# Redesigning an antibody Fv against alpha-aminoadipate carrier protein

The target is alpha-aminoadipate carrier protein: MEINKSLTLEPRGYTGFLHIRCEHCGKTKTFCTKHQLSYYGCKECGEKTDLKNLKLAFINCECGGMARYFTNETAELIELNCINCGMPVALKYNAKKKLYETIRS

The starting Fv, with heavy (H:) and light (L:) chains each numbered sequentially: VH: QVQLQESGPGLVKPSQTLSLTCSFSGFSFFNDYELIGWIRQPSGKGLEWLAHIELDDDKDYNPSLKSRLTISKDTSKNQVSLKITSVTAADTAVYFCARGNFATPFLYDWGQGTLVTVSS VL: DIQMTQSTSSLSASVGDRVTITCRASQDIDWSLSWYQQKPGKAVKLLIYYADGLRSGVPSRFSGSGSGTDYTLTISSLQQEDFATYFCLQSFYPPPTFGQGTKLEIK

Predicted starting complex, target first:
């Protein structure tokens, strides 16, 4: 298991779970990669989005499913689907931690 | 519900090979990102990570034990196995399997453990 | 390898007490620390992920804190079912390494 380090600049790019909003068309893609990526190629508009200074986002689903994502989102609230049960999970940006975390009910 | 269950021989003689099996249910190994790891705990002592394996057969071993460890999987049976060769009394421990994923740095589902004693 | 030290191996407390258990890493692990509860004959439970995140279904009396090399698990009001062994795990640097555990016993 190769453990990704913090959001500090990575010289070789990002691996693991990603949730990326295309900077050109605004469409999002959620995916996982074992290959290091320094950019995201949007299938909708064909443009590239550079991957740098990504934030962490933690899914902590009521079903018990857990995942850590890298994201370029800037909204206060975002939504990701749980990889275990498929249900949508709402996340809120925590400015103190500089990361997104699952909203507790 | 997610369940992991370890099984092993209970008693093993020194110099033999210890074989352990983790059987699991309640999640799909279909997801390439799932991993199963093995951890042991000698009586009255701390936990030691041994190995883990991912669905795509990526493997990682504790460097201090790597020459004696072999991890493998049988996806048709939802099983992960660990072999430890040339066992000694130092290998007497409770053995756990646990679930994580490739990109998430914690073990969120564990089995109850199985005791293995190495004795003449 | 990263060494994780739980300086207290055993701690006595009463129901209702506030309990603090600490874990120190030999170098910065960037919040990649998790806390686990172990009871004899039971599956180990994940309580806290990424230093201070509370796993879904874990009672809110459990909390985590810390950064860098120093991390803390707190139980704000100890319950009967909380008597167990607690250990930390760092997973920032391979191989993943555990603290030695802190056994929480009835005073």
């Amino acid at each position: 298991m190769e453990i990704n380090k913090s959001l500090t600049l990575e010289p070789r790019g990002y691996t693991g779970f990603l949730h990326i909003r295309c900077e050109h068309c605004g469409k999002t893609k959620t995916f996982c990669t074992k290959h290091q990526l320094s950019y995201y190629g949007c299938k909708e508009c064909g443009e590239k989005t550079d991957l740098k200074n990504l934030k962490l986002a933690f899914i902590n689903c009521e079903c018990g499913g857990m995942a850590r994502y890298f994201t370029n989102e800037t909204a206060e609230l975002i939504e990701l689907n749980c990889i275990n049960c498929g249900m949508p999970v709402a996340l809120k940006y925590n400015a103190k931690k500089k990361l997104y975390e699952t909203i507790r009910s | 519900q997610v369940q992991l269950q370890e099984s092993g021989p209970g008693l093993v003689k020194p110099s033999q090979t210890l074989s352990l099996t983790c059987s699991f249910s309640g999640f799909s190994f279909f997801n390439d990102y799932e991993l199963i790891g093995w951890i042991r705990q000698p009586s009255g002592k701390g936990l030691e990570w041994l190995a883990h394996i991912e669905l795509d057969d990526d493997k990682d071993y504790n460097p201090s034990l790597k020459s004696r460890l072999t991890i493998s999987k049988d996806t048709s049976k939802n099983q992960v196995s660990l072999k430890i060769t040339s066992v000694t009394a130092a290998d007497t421990a409770v053995y756990f399997c646990a679930r994580g994923n490739f990109a998430t740095p914690f073990l969120y589902d564990w089995g109850q453990g199985t005791l293995v004693t190495v004795s003449s | 390898d990263i060494q994780m030290t739980q300086s207290t191996s055993s701690l006595s407390a009463s129901v209702g007490d506030r309990v603090t258990i600490t874990c120190r890493a030999s170098q910065d692990i960037d919040w990649s620390l998790s806390w686990y509860q172990q009871k004899p004959g039971k599956a180990v439970k994940l309580l806290i992920y990424y230093a201070d995140g509370l796993r879904s279904g874990v009672p809110s009396r459990f909390s985590g804190s810390g950064s860098g090399t120093d991390y803390t698990l707190t139980i704000s009001s100890l319950q009967q079912e909380d008597f167990a062994t607690y250990f930390c795990l760092q997973s920032f640097y391979p191989p993943p390494t555990f603290g030695q555990g802190t056994k929480l016993e009835i005073k």

Every structure and binding effect here is computed, so each is a plausible guess rather than a measurement.

## Step 1

H:E54Y and L:D30Y come first. H:E54 forms a salt bridge with target K34, and L:D30 grazes S6 (target residues carry no prefix). Once both replacements are made, the predicted interaction is undermined, and the starting design remains the current lead. No reliable pose emerges, but losing the charge opposite K34 is a plausible cause.

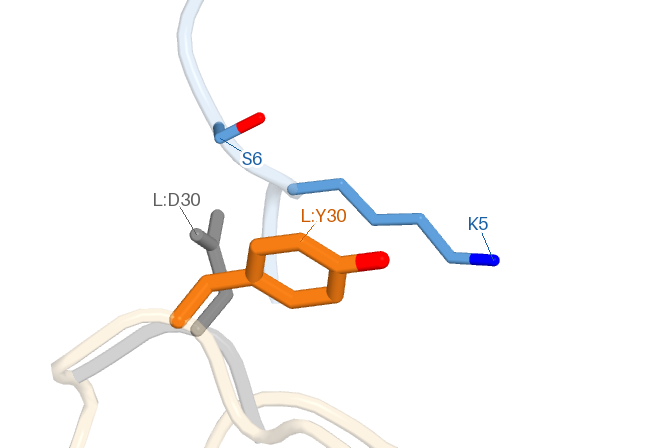
L:D30Y, overlaid on the earlier pose near K5 and S6, with the old side chain gray, the new one orange and target residues blue. These views use one predicted model apiece and draw its polar contacts as dashes; the discussion ignores those that don't recur across predictions.

## Step 2

H:N101I, H:T104S and H:Y108Q all fall in CDR-H3. H:N101 touches F17 and hydrogen-bonds to the M66 backbone, H:T104 touches A67 and bonds to the R68 backbone, and H:Y108 rests on M66. Versus the current lead, this variant is predicted to bind more strongly, and all three replacements carry forward.

In a shifted pose, H:I101 lies against F17 and I83, H:S104 keeps the R68 bond, and H:Q108 both touches M66 and bonds to its backbone. Isoleucine probably suits the hydrophobic patch while glutamine takes over the polar role, though their contributions cannot be separated.

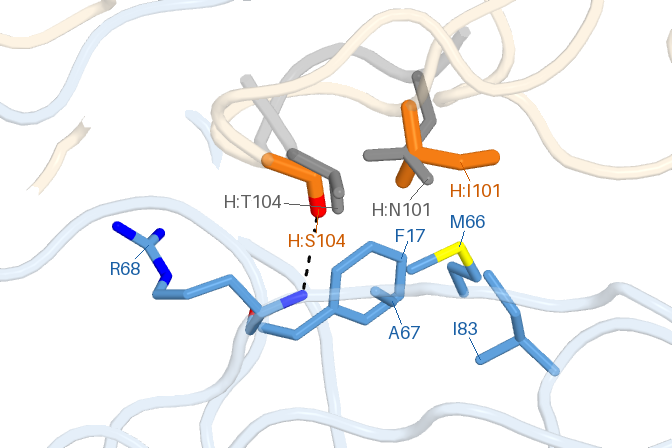
H:N101I and H:T104S among F17, M66, A67, R68 and I83.

## Step 3

Next come H:P105Y, L:Y50H and L:Y93N. H:P105 contacts L9, F58 and R68; L:Y50, in CDR-L2, covers L56, F58 and L99; L:Y93 brushes T8. Under this variant, interaction is expected to be strongly disfavoured.

The pose moves. H:Y105 bonds to R68 but leaves L9 and F58, L:H50 keeps only F58, and L:N93 has no lasting partner. The new hydrogen bond apparently cannot repay the lost hydrophobic contact.

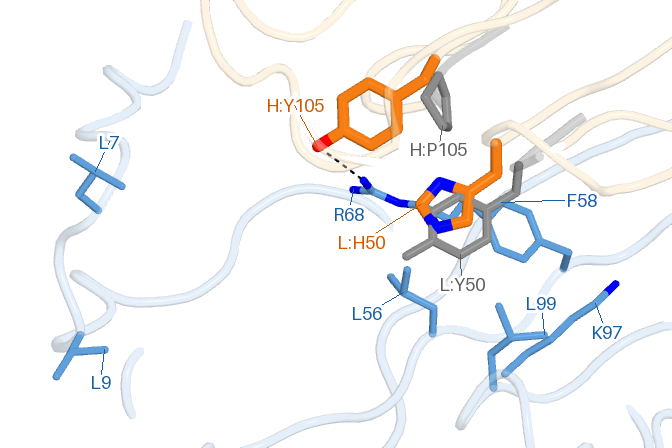
L:Y50H and H:P105Y with L9, L56, F58, R68 and L99.

## Step 4

This step combines H:Y33F, H:Y61V and L:Y50K. H:Y33, in CDR-H1, touches F17, C32 and K34 and bonds to the C32 backbone. H:Y61 makes no lasting contact, and L:Y50 covers its hydrophobic patch. With these replacements made, the modelled interaction is severely undermined.

The binder shifts, and H:F33 reaches I83 but loses K34 and the hydrogen bond. L:K50 gains a salt bridge to E101, yet leaves L56 and approaches the like charge of K97, which may cancel that gain.

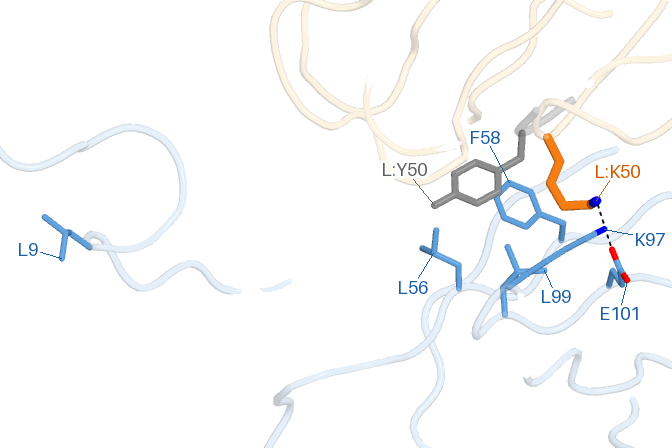
L:Y50K beside L56, F58, K97, L99 and E101.

## Step 5

H:Y61A, at a position without lasting contact, accompanies H:A103S and H:F106N. The H:A103 backbone bonds to S6 and R68, while H:F106 nestles against F58, M66 and A67. Against the current lead, this is predicted to be a far weaker binder. It cannot be placed reliably, but I suspect that a small amide serves that nonpolar surface poorly.

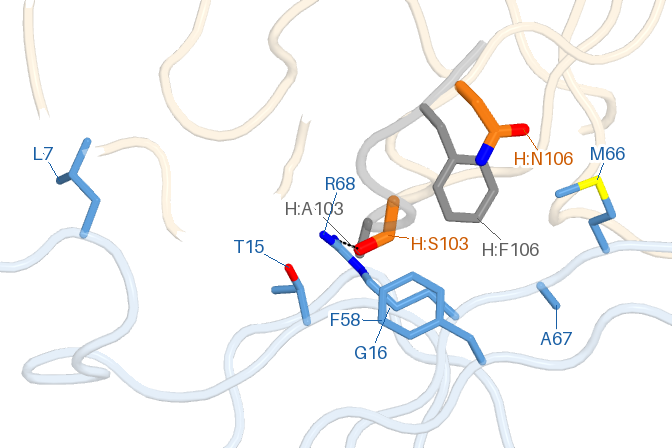
H:A103S and H:F106N near G16, F58, M66, A67 and R68.

## Step 6

H:F102D is paired with L:P95V. The H:F102 ring lies across S6, T15, G16 and K34, whereas L:P95 has no regular partner. Here the computed interaction is heavily disfavoured. No dependable pose shows why, though an acid near K34 may be a poor substitute for the ring's broad surface.

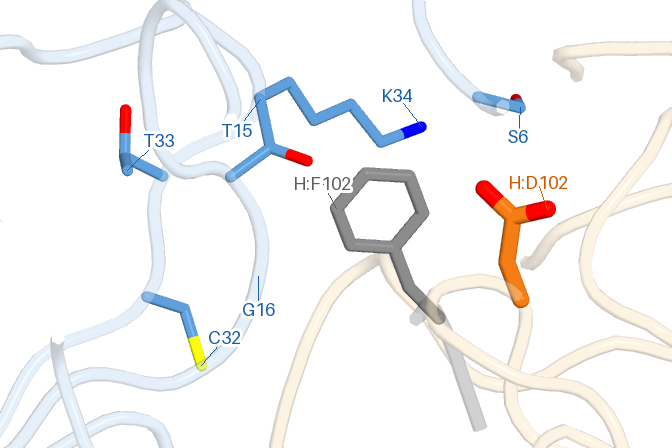
H:F102D with S6, T15, G16 and K34.

## Step 7

The replacements are H:N31G and L:R55A. H:N31 has no settled contact; L:R55, in CDR-L2, bonds to the G64 backbone and leans on M66. Once they are made, predicted binding is greatly weakened.

L:A55 only skims N60 and M66, the pose shifts, and H:Q108 loses its M66 bond. The long arginine probably helps secure this region, although glycine could also loosen CDR-H1.

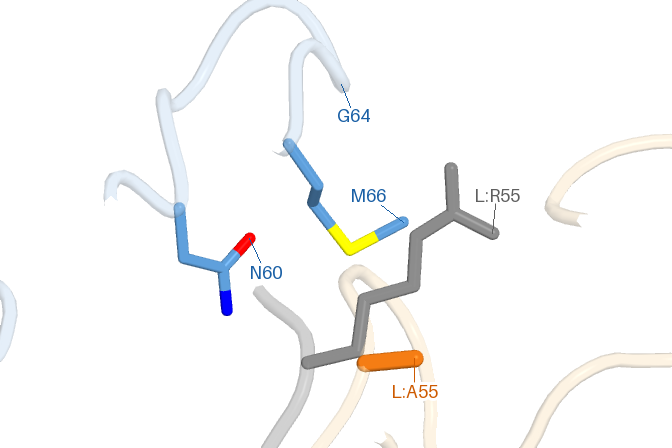
L:R55A beside N60, G64 and M66.

## Step 8

H:Y33I and H:D58E alter the tyrosine on F17, C32 and K34 and a CDR-H2 aspartate salt-bridged to K34. Versus the current lead, the variant is expected to bind much more weakly.

With the pose altered, H:I33 still touches F17 and C32 but makes no hydrogen bond, and H:E58 hardly meets K34. Keeping the charge seems insufficient when the geometry changes.

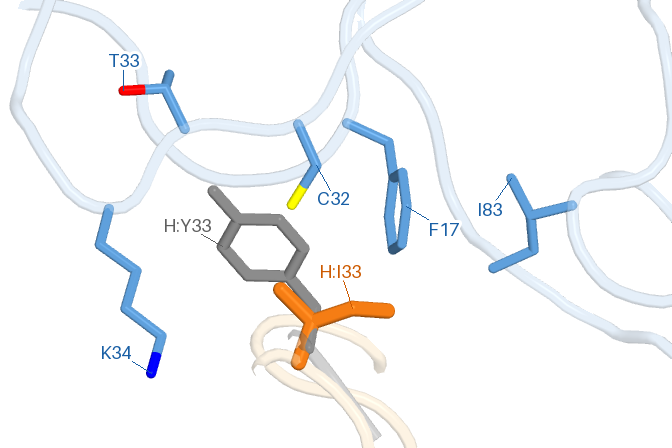
H:Y33I among F17, C32, K34 and I83.

## Step 9

H:D60L and H:Q108V replace an aspartate resting on N4 and the glutamine bonded to the M66 backbone. Under this pair, interaction is predicted to be sharply disfavoured. The pose is uncertain, but valine's side chain cannot make glutamine's hydrogen bond, which may be part of the cost.

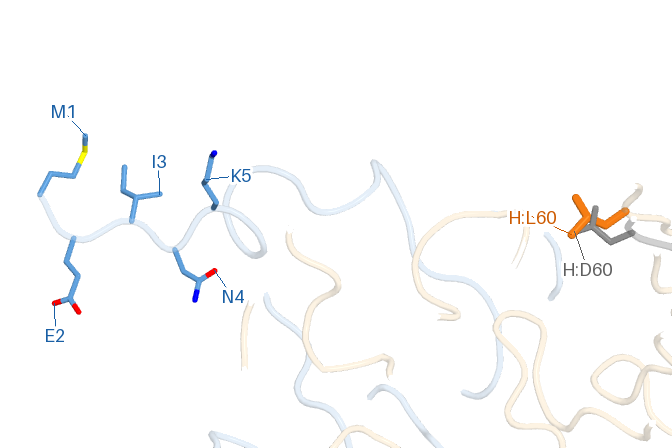
H:D60L near target residues M1 through K5.

## Step 10

H:F102H comes with L:L54T. H:F102 spans S6, T15, G16 and K34, while L:L54 touches R104 and bonds through its backbone to N60. With both in place, the modelled interaction is weakened.

In the shifted complex, H:H102 merely grazes T15 and G16, and L:T54 keeps the N60 bond but loses R104. Both smaller, more polar side chains appear to give up useful packing.

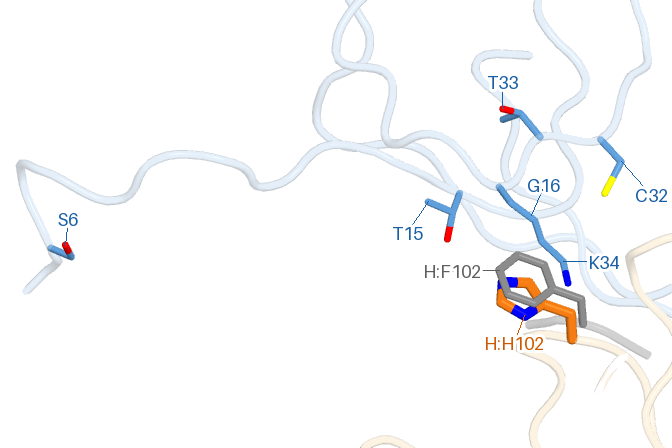
H:F102H with S6, T15, G16 and K34.

## Step 11

H:Y33F returns, now with L:P95I. The tyrosine touches F17, C32 and K34 and bonds to C32; the proline has no stable contact. Beside the current lead, this variant is predicted to be the weaker binder.

H:F33 retains F17 and C32 without the bond, L:I95 finds no partner, and a pose shift costs H:Q108 its M66 bond. The missing hydroxyl may matter, but so may the proline's shaping of CDR-L3.

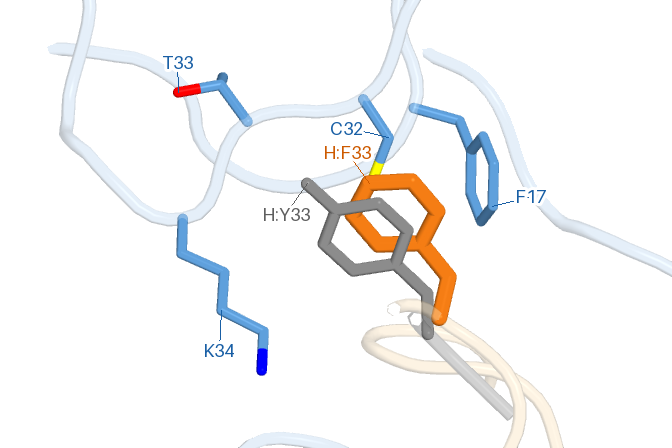
H:Y33F beside F17, C32, T33 and K34.

## Step 12

H:A103G is combined with L:D30Y. H:A103 makes backbone bonds to S6 and R68, and L:D30 now has no persistent contact. Under this variant, interaction is expected to be favoured, and it becomes the current lead.

The pose shifts, H:G103 keeps only the R68 bond, and L:Y30 just brushes L9. These contacts do not explain the gain, though glycine may let the loop settle more comfortably. Since L:D30Y is tolerated here, H:E54Y looks the likelier cause of the loss in step 1.

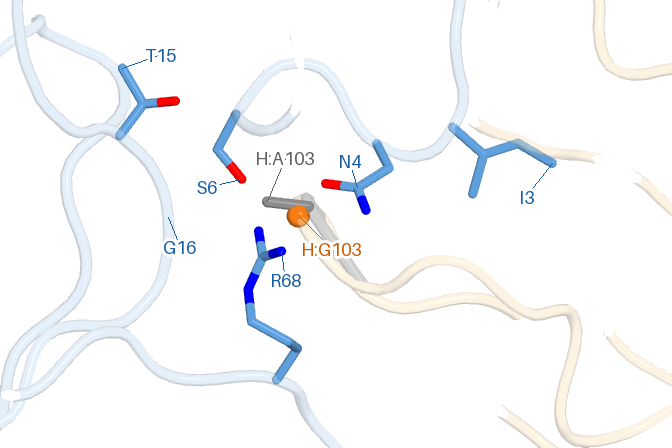
H:A103G among S6, T15, G16 and R68.

## Step 13

Now come H:I101W, L:Y50L and L:S56Y. H:I101 touches F17 and I83, L:Y50 covers L56, F58 and L99, and the L:S56 backbone bonds to N60. Once these are made, the computed interaction is undermined.

H:W101 adds N84 and L:Y56 adds E62. L:L50 gains a backbone bond to K97 but leaves L56 and L99, suggesting that this patch needs reach as well as hydrophobicity.

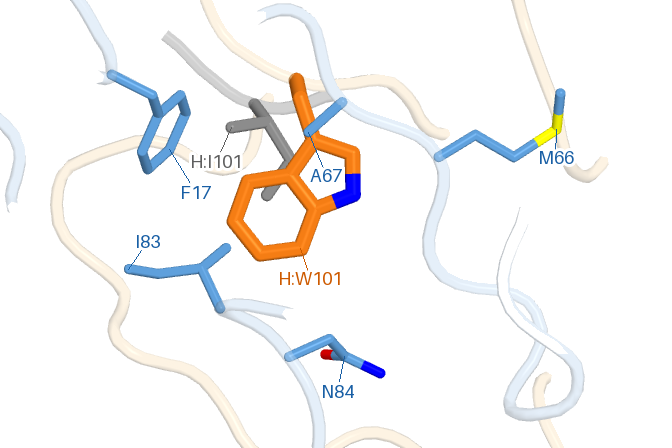
H:I101W with F17, M66, I83 and N84.

## Step 14

This step brings H:D32G, L:Y50R and L:F92Y. H:D32 grazes K34, L:Y50 covers the same patch, and L:F92, in CDR-L3, meets L7 and L9. Versus the current lead, predicted binding is far weaker.

L:R50 loses L56, L:Y92 trades L9 for N4, and H:G32 has no lasting contact. H:P105 also leaves F58 and R68, so thinner packing is the likely problem.

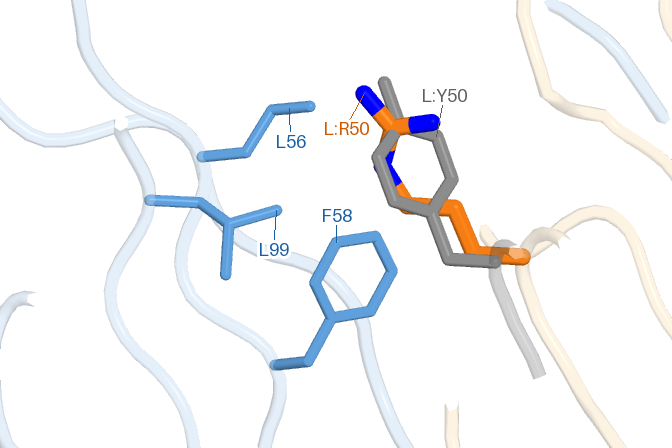
L:Y50R beside L56, F58 and L99.

## Step 15

L:W31Y and L:G53N change CDR-L1 and CDR-L2 residues that make no consistent target contact. Under this pair, the modelled interaction is disfavoured.

L:Y31 reaches F58, K97 and L99, and L:N53 skims N60. However, the pose moves, separating H:I101 from I83, H:F102 from T15 and H:P105 from F58. The light chain's gains may come at CDR-H3's expense.

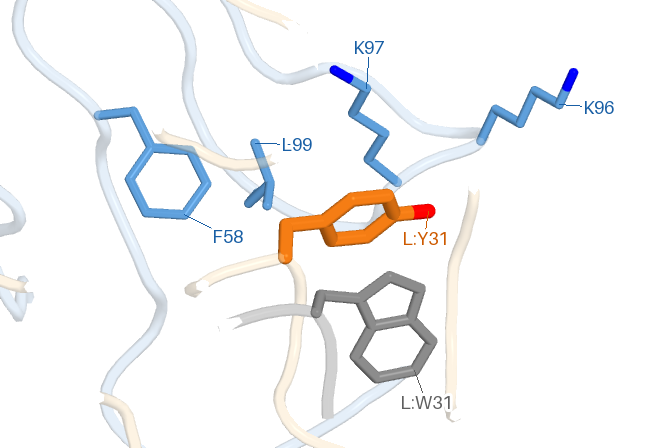
L:W31Y near F58, K96, K97 and L99.

## Step 16

H:D56R, L:D52W and L:Y93N arrive together. H:D56 forms a salt bridge with K34, L:D52 forms one with K97, and L:Y93 touches L9. After these replacements, the predicted interaction is greatly undermined.

L:W52 lies against F58, K97 and L99, while H:R56 and L:N93 disengage. The added aromatic surface probably cannot offset the lost charge pairing.

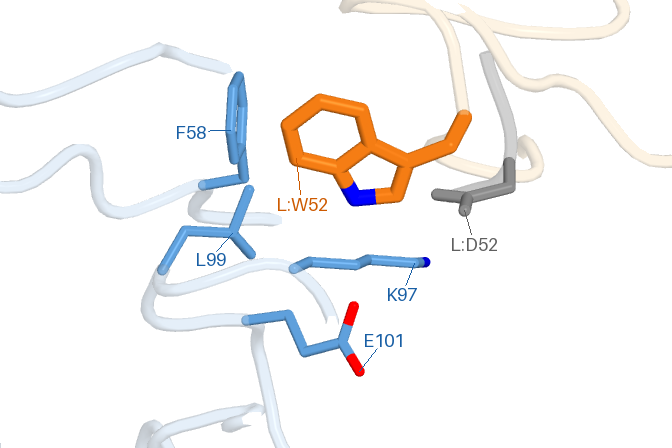
L:D52W among F58, K97, L99 and E101.

## The resulting design

The best design comes from step 12 and carries H:N101I, H:A103G, H:T104S, H:Y108Q and L:D30Y. It is predicted to bind far better than the start, with moderate confidence in the modelled interface.

Its sequence is: VH: QVQLQESGPGLVKPSQTLSLTCSFSGFSFFNDYELIGWIRQPSGKGLEWLAHIELDDDKDYNPSLKSRLTISKDTSKNQVSLKITSVTAADTAVYFCARGIFGSPFLQDWGQGTLVTVSS VL: DIQMTQSTSSLSASVGDRVTITCRASQDIYWSLSWYQQKPGKAVKLLIYYADGLRSGVPSRFSGSGSGTDYTLTISSLQQEDFATYFCLQSFYPPPTFGQGTKLEIK

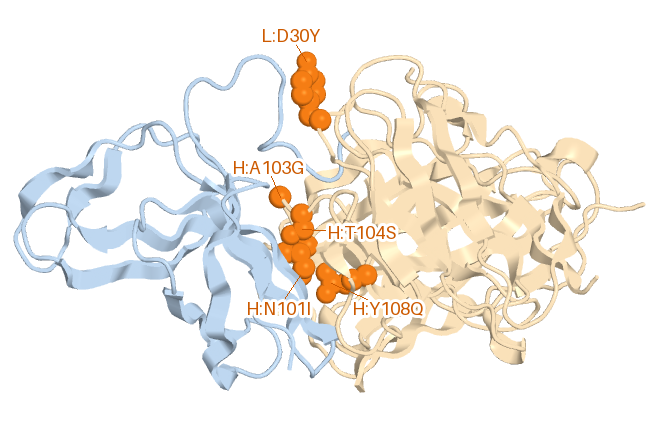
The final complex, with the target pale blue, the binder pale orange and side chains that differ from the start as orange spheres.

## What this target wants

Because the replacements come in groups, individual preferences remain inferences. The predictions favour a CDR-H3 that combines hydrophobic packing with hydrogen bonds to the target backbone. H:I101 meets F17 and I83, H:F102 covers T15, G16 and K34, and H:P105 and H:F106 share F58. Small residues at H:103 and H:104 bond to R68, and H:Q108 bonds to M66.

Around that loop, they favour tyrosine at H:33 against F17 and C32, tyrosine at L:50 across L56, F58 and L99, and arginine at L:55 beside G64 and M66. Acids suit the target's lysines, with H:E54 and H:D56 facing K34 and L:D52 facing K97.

They argue against removing those acids, making the contacting aromatics smaller or charged, and adding peripheral contacts that pull CDR-H3 away from its own.